User: The target is UPF0235 protein HQN60_08610 from Deefgea.

Target sequence: MAHNRWFTQNGTTLTLRLHVQASGKKTECIGYYGDALKIRVATPPVSHKMNVCLVTWLADQFGVRPQQVGLNSGENSQNKVFTITGSKVSPEKLNPA

Starting nanobody, numbered sequentially along the chain: QVQLQESGGGLVQPGGSLRLSCAASGTISRLAIMGWYRQAPGKERELVASIFNTGTTSYAESVEGRFTISRDNVKNTLYLQMNSLKPEDTAMYYCRDDLSGSWGQGTQVTVSS

Folding the sequences together gives this model.
């Protein structure tokens, strides 16, 4: 079974492809969407609020400070690319069961 | 925590320009998400522009093409260049560190028609 390739790693930098949807009770991984990890975000459907929430949530998930999480593209799109620097947490911990 | 202080507001005629500054001190990080918000009388505070640690910016539709957000990480200062000002831009303008939720005290912009 091929795994979804929602992340790549180059040195100490992870690049994450996410597909996001709003209006969940909590922020959580809910599956795959193409080459992206599908995330339901616990915010209203407002791009800025989702992006702020995602920075905080990703920092927590990967055991890094928020300044180590960056939004690279998709600020106004459901399809977003983030980078994580300096994490020792495997992205595979977020794979849907 | 972070302390934020806005400056650069004032009274301008329609079509004029202003440059707002937000000086940050304390635990400021150039990697934080920063934003400019505004509140007109009787209205809710609204996001005007935001900037991420990667340099990615976003603008409210009502100001896109007229306003430019930027930051100077050496001076720990956030800027909002406002061009082609309209009476509907009249508001109290606040800077915010969106991760900590810290607000500045605000600076008034009045565009008289």
């Amino acid at each position: 079974m091929a795994h979804n390739r929602w992340f790549t790693q180059n040195g100490t930098t992870l690049t994450l492809r996410l597909h996001v949807q709003a209006s969940g009770k909590k922020t959580e991984c809910i599956g795959y969407y193409g080459d992206a990890l599908k995330i339901r975000v616990a915010t209203p459907p407002v791009s800025h609020k989702m992006n702020v929430c995602l920075v905080t949530w990703l920092a927590d998930q990967f055991g890094v400070r928020p300044q180590q999480v960056g939004l690279n593209s998709g600020e106004n799109s459901q399809n977003k690319v983030f980078t994580i620097t300096g994490s020792k947490v495997s992205p595979e911990k977020l794979n849907p069961a | 925590q972070v302390q934020l202080q806005e400056s650069g507001g004032g009274l301008v005629q329609p079509g004029g320009s202003l440059r707002l500054s937000c000086a940050a001190s304390g635990t400021i990080s150039r990697l934080a998400i920063m934003g400019w918000y505004r509140q007109a009388p009787g209205k809710e505070r609204e996001l005007v522009a935001s900037i991420f640690n990667t340099g990615t910016t976003s603008y409210a539709e009502s100001v896109e093409g007229r306003f430019t957000i930027s930051r100077d990480n050496v001076k720990n200062t956030l800027y909002l260049q406002m061009n082609s000002l309209k009476p509907e831009d009249t508001a109290m303008y606040y800077c915010r560190d969106d991760l900590s939720g810290s607000w500045g005290q605000g600076t008034q912009v009045t565009v008289s028609s």

Model: All structures and binding outcomes here are predictions from modelled complexes, not measurements.

User: What does T54D/L99F do to the nanobody?

Model: The predicted effect is strongly negative. At the start, T54 in CDR2 lies against target G70 and L71 and hydrogen-bonds to the L71 backbone, while L99 in CDR3 touches target V55 and P66. The mutant has no reliable pose. A charge beside the target strand or a bulky ring at 99 could be responsible.

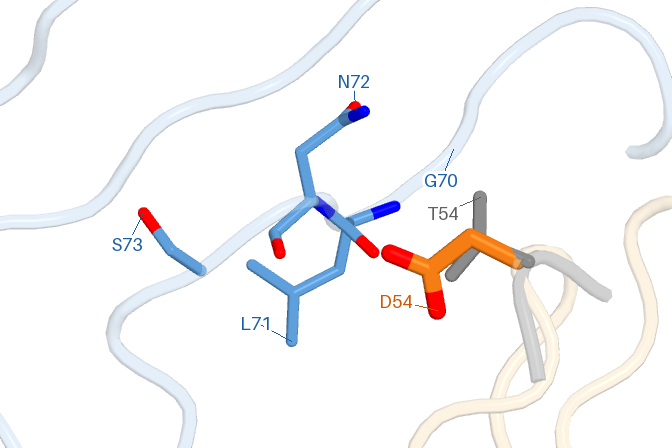
T54D laid onto the earlier pose near target G70, L71 and N72, with the old side chain gray, the new one orange and target residues blue. Only one of the repeated predictions is pictured each time, with dashes for its possible hydrogen bonds; the text goes by what most predictions agree on, which may be fewer bonds.

User: And N53M/T56R, both in CDR2?

Model: This candidate is far inferior by the score. Binder N53 and T56 hydrogen-bond to the target backbone at Q67 and L71 respectively, and T56 also touches E75. Arginine might seem a good partner for that glutamate, but no dependable complex emerges. The two long side chains may fit poorly so close to the backbone.

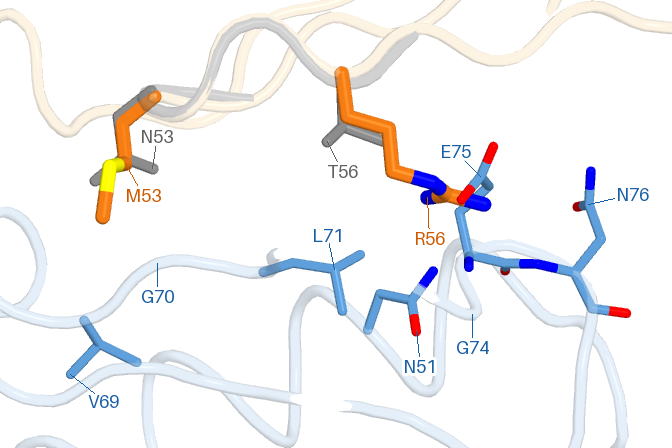
N53M/T56R superimposed on the earlier pose, with target V69, G70, L71 and E75.

User: What about N53L/T56H at the same positions?

Model: It is predicted to bind worse than the baseline. The placement is again uncertain, so no new contacts can be described. Leucine cannot reproduce the asparagine's side-chain hydrogen bonding, and histidine is bulkier than threonine, but their effects cannot be separated.

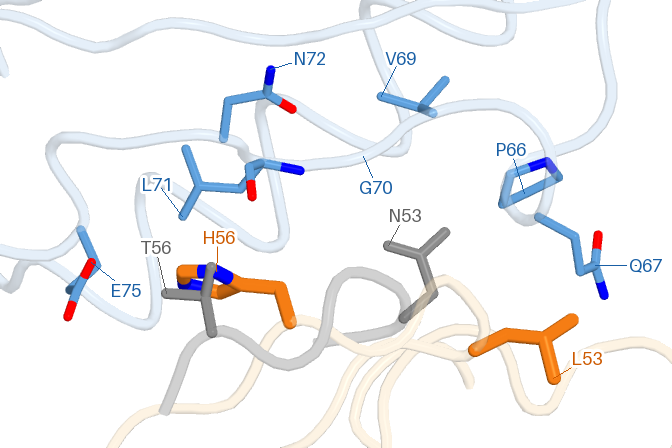
N53L/T56H near target Q67, L71 and E75.

User: How does I28E/N53T fare?

Model: The predicted effect is neutral, and the baseline stays. In CDR1, I28 has no consistent target contact, whereas E28 forms a salt bridge with target R65. Meanwhile T53 loses the hydrogen bond and only grazes target Q67, V69 and G70. A gain and a loss may be cancelling.

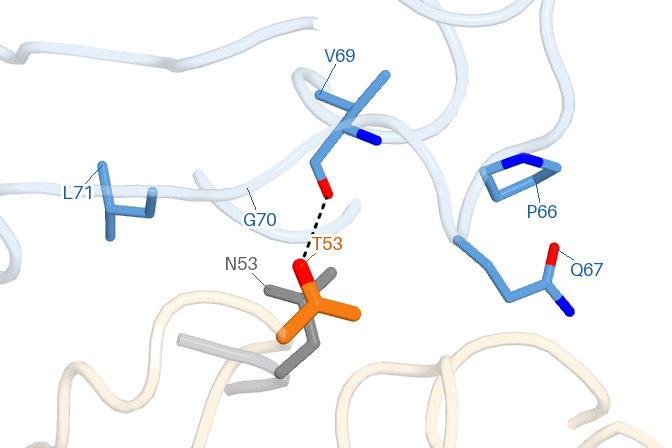
N53T beside target Q67, V69 and G70.

User: What happens with I33V/D98N?

Model: The modelled interface deteriorates sharply. I33 in CDR1 rests on V52 and V55 of a target helix, and D98 in CDR3 hydrogen-bonds to target H48. The candidate cannot be placed reliably. Trimming a methyl group from the hydrophobic contact or neutralizing the histidine's partner could each weaken the hold on this helix.

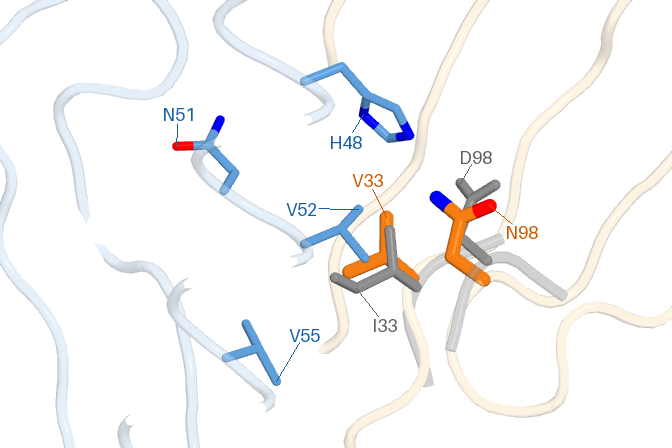
I33V/D98N overlaid on the earlier pose, with target H48, V52 and V55.

User: And A32P/D98E?

Model: The predicted effect is positive, and this becomes the baseline. A32 in CDR1 makes no lasting contact, but P32 sits against target V55 and P66. E98 keeps the hydrogen bond to H48, and its longer chain also packs against H48 and V52. Elsewhere, binder S58 gains a hydrogen bond to target N76, while binder T56 loses touch with E75 and L99 with V55. The added packing at 32 and 98 plausibly outweighs those losses, though neither mutation can be credited alone.

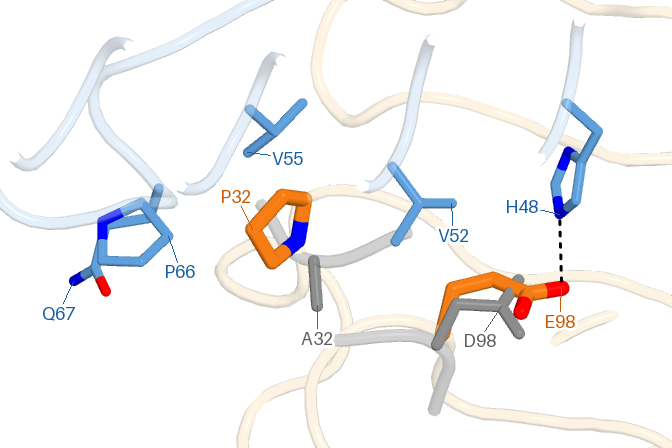
A32P/D98E with target H48, V52, V55 and P66.

User: What does P32Y/I33Y do from there?

Model: Predicted binding is much worse. Binder P32 and I33 together cover target V52, V55 and P66 with compact nonpolar side chains. With tyrosines, the model finds no trustworthy arrangement, perhaps because two adjacent rings are too large for that surface.

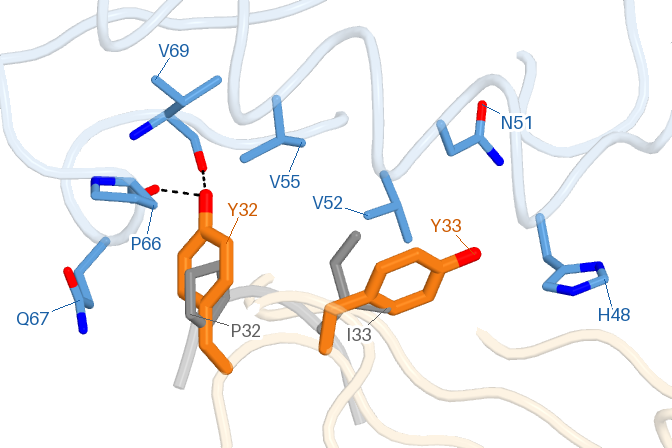
P32Y/I33Y near target V52, V55 and P66.

User: And R30K alone, in CDR1?

Model: It is about level by the score and is not kept. R30 only brushes target Q67, while K30 packs against it. The positive charge is preserved, and this extra contact seems to matter little.

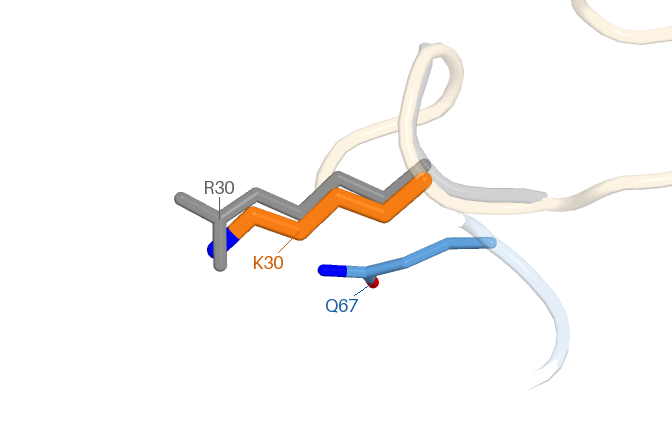
R30K beside target Q67.

User: How about S58T/L99I?

Model: The modelled interface improves, so both mutations carry forward. L99 touches only target P66 in the baseline, whereas I99 reaches V55 as well. In CDR2, T58 keeps the serine's contact with target E75 but lacks its hydrogen bond to N76, and binder T56 regains contact with E75. Isoleucine's branching may suit the V55/P66 patch, although T58 could share the credit.

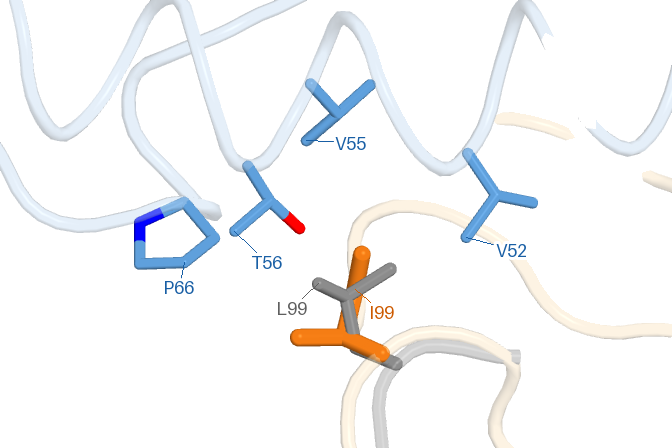
L99I with target V52, V55, T56 and P66.

User: What is the result of T54V/E98F?

Model: It is predicted to bind far worse, with no credible pose. Valine resembles T54 in shape but has no hydroxyl to offer the target's L71 backbone. Phenylalanine cannot replace the hydrogen bond from E98 to target H48. Losing one or both polar anchors is a likely cause.

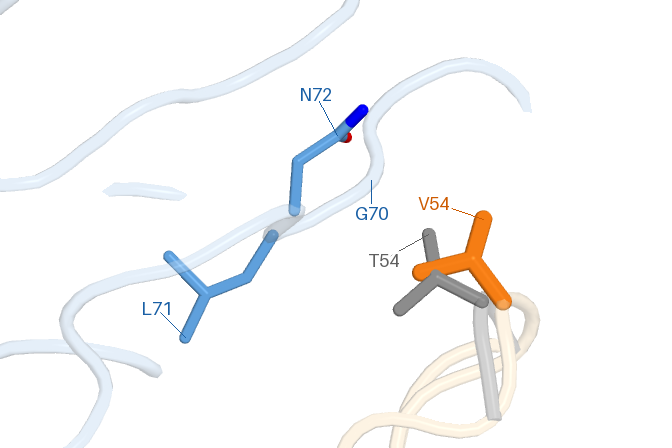
T54V near target G70, L71 and N72.

User: And R30L/I99L?

Model: This candidate is inferior by the score. Binder R30 now packs against target Q67 but lies near the positively charged R65. Leucine removes that like-charge pairing and most of the Q67 contact. Back at leucine, position 99 retains P66 and loses V55, and binder P32 loses V55 too. Thinner coverage of that valine may explain the drop, which would agree with the earlier gain involving I99.

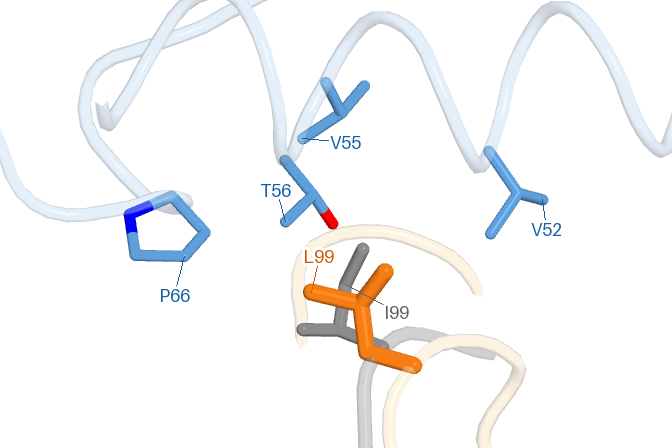
I99L with target V55 and P66.

User: What does T56V do on the binder?

Model: It is superior by the score and becomes the baseline. T56 hydrogen-bonds to the target's L71 backbone and touches E75. V56 gives up the bond and packs against N72 and E75. Binder R30 also moves away from target R65 and Q67, and framework Y37 loses a hydrogen bond to target H48. As the sole mutation, valine earns the credit. Since the candidates with arginine or histidine here fare worse, a compact shape may matter more than hydrogen bonding.

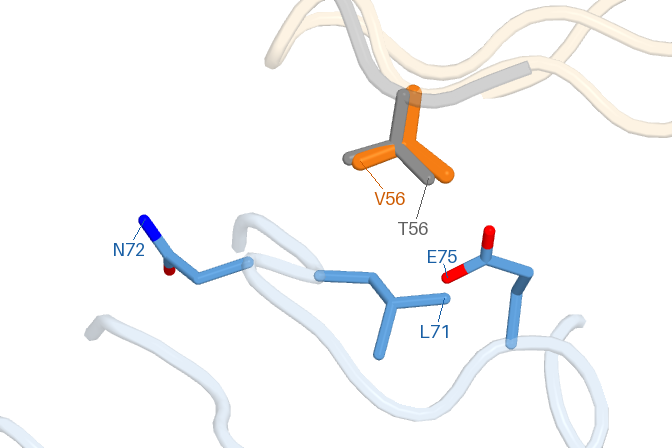
T56V with target L71, N72 and E75.

User: What about T54L/E98D?

Model: The predicted effect is negative. L54 still touches target G70, but loses both the packing and the backbone hydrogen bond at L71. D98 keeps its bond and packing with target H48, yet falls short of V52. Binder P32 also loses a contact with Q67. Either mutation could account for the decline.

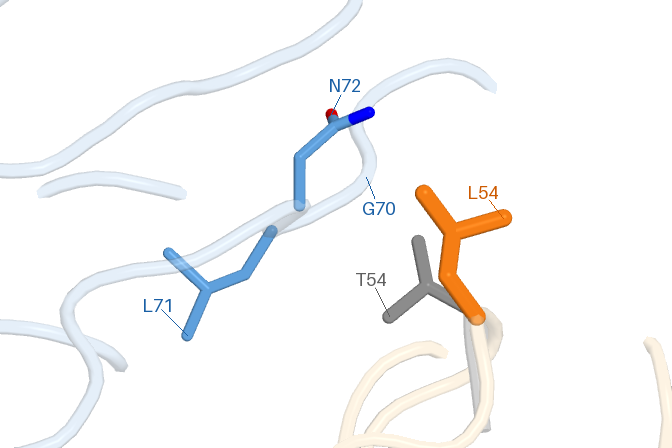
T54L beside target G70, L71 and N72.

User: And P32R/E98R?

Model: The modelled interface deteriorates severely, leaving no reliable pose. In the baseline, P32 fits against target P66 and Q67, and E98 engages H48 and V52. Arginine is much larger than proline, and at 98 it reverses the charge near target H48 and K49. Both crowding and repulsion are plausible.

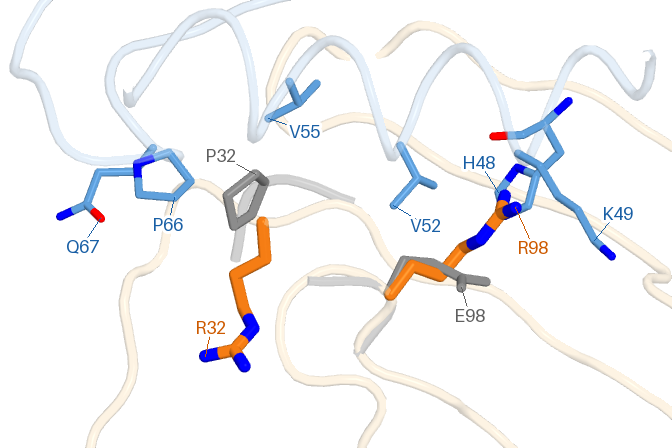
P32R/E98R laid onto the earlier pose, with target H48, K49, P66 and Q67.

User: How does N53D fare on its own?

Model: It is predicted to bind worse. N53 now hydrogen-bonds to the target backbone at both Q67 and V69, whereas D53 makes only a glancing contact with Q67. Binder Y37 and S50 gain hydrogen bonds to target H48, without making up the difference. The two side chains are similar in size, but aspartate lacks the amide that can donate to backbone carbonyls, which probably explains the loss.

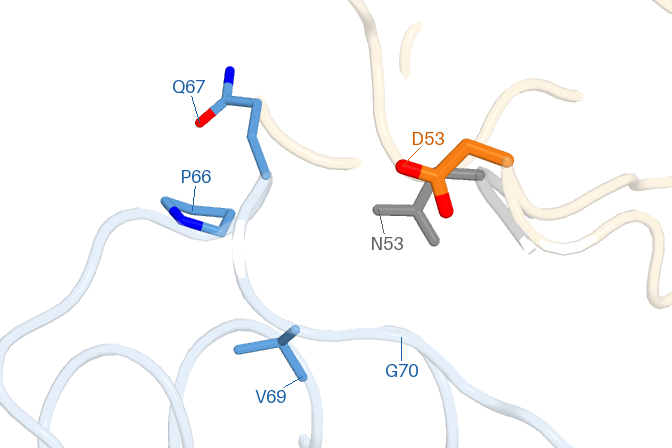
N53D with target Q67, V69 and G70.

User: And P32L/T54Y?

Model: The predicted effect is heavily negative, and the pose is too uncertain to read. Both mutations enlarge small residues in close contact: P32 at target P66 and Q67, and T54 at G70 and L71. Crowding or loss of the threonine's hydrogen bond may be responsible.

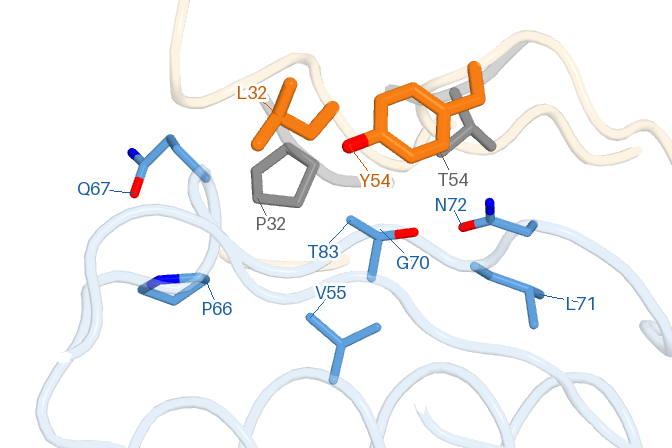
P32L/T54Y near target P66, Q67, G70 and L71.

User: Which design is best overall?

Model: The one carrying A32P/T56V/S58T/D98E/L99I. It is predicted to bind far better than the starting nanobody, and its interface is modelled with confidence.

Final sequence: QVQLQESGGGLVQPGGSLRLSCAASGTISRLPIMGWYRQAPGKERELVASIFNTGVTTYAESVEGRFTISRDNVKNTLYLQMNSLKPEDTAMYYCRDEISGSWGQGTQVTVSS

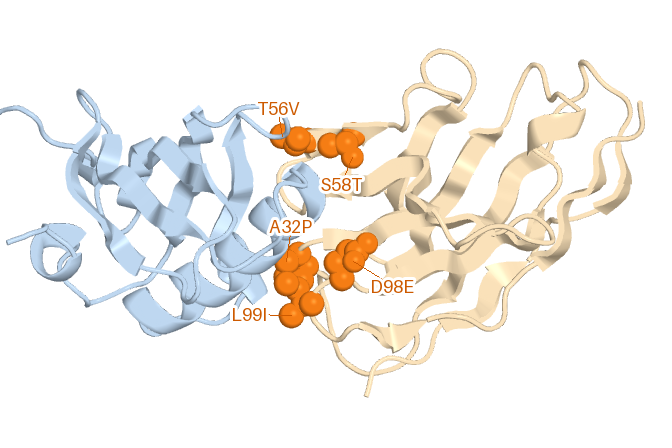
The final complex, with the target pale blue, the binder pale orange and the side chains that differ from the start as orange spheres.

User: What does this target want from a binder?

Model: The predictions favor compact nonpolar side chains over the target's helical surface. Binder I33 covers V52 and V55, P32 meets P66 and Q67, and I99 contacts the target's V55, T56 and P66. At 98 they favor glutamate, which hydrogen-bonds to target H48 while reaching V52. Binder L47 on H48 and F52 on N51 and L71 also contribute contacts, though neither is varied.

Along the target strand, they favor small polar residues that bond to the backbone: binder N53 to Q67 and V69, and T54 to L71. Further along, small branched residues suit the surface, with binder V56 against N72 and E75, and T58 against E75.

The predictions argue against bulky residues at binder positions 32, 33, 54 and 56, aspartate at 53, and loss of the threonine at 54 or the acid at 98. Apart from aspartate at 53, these warnings come from paired mutations, so the blame at any one position is uncertain.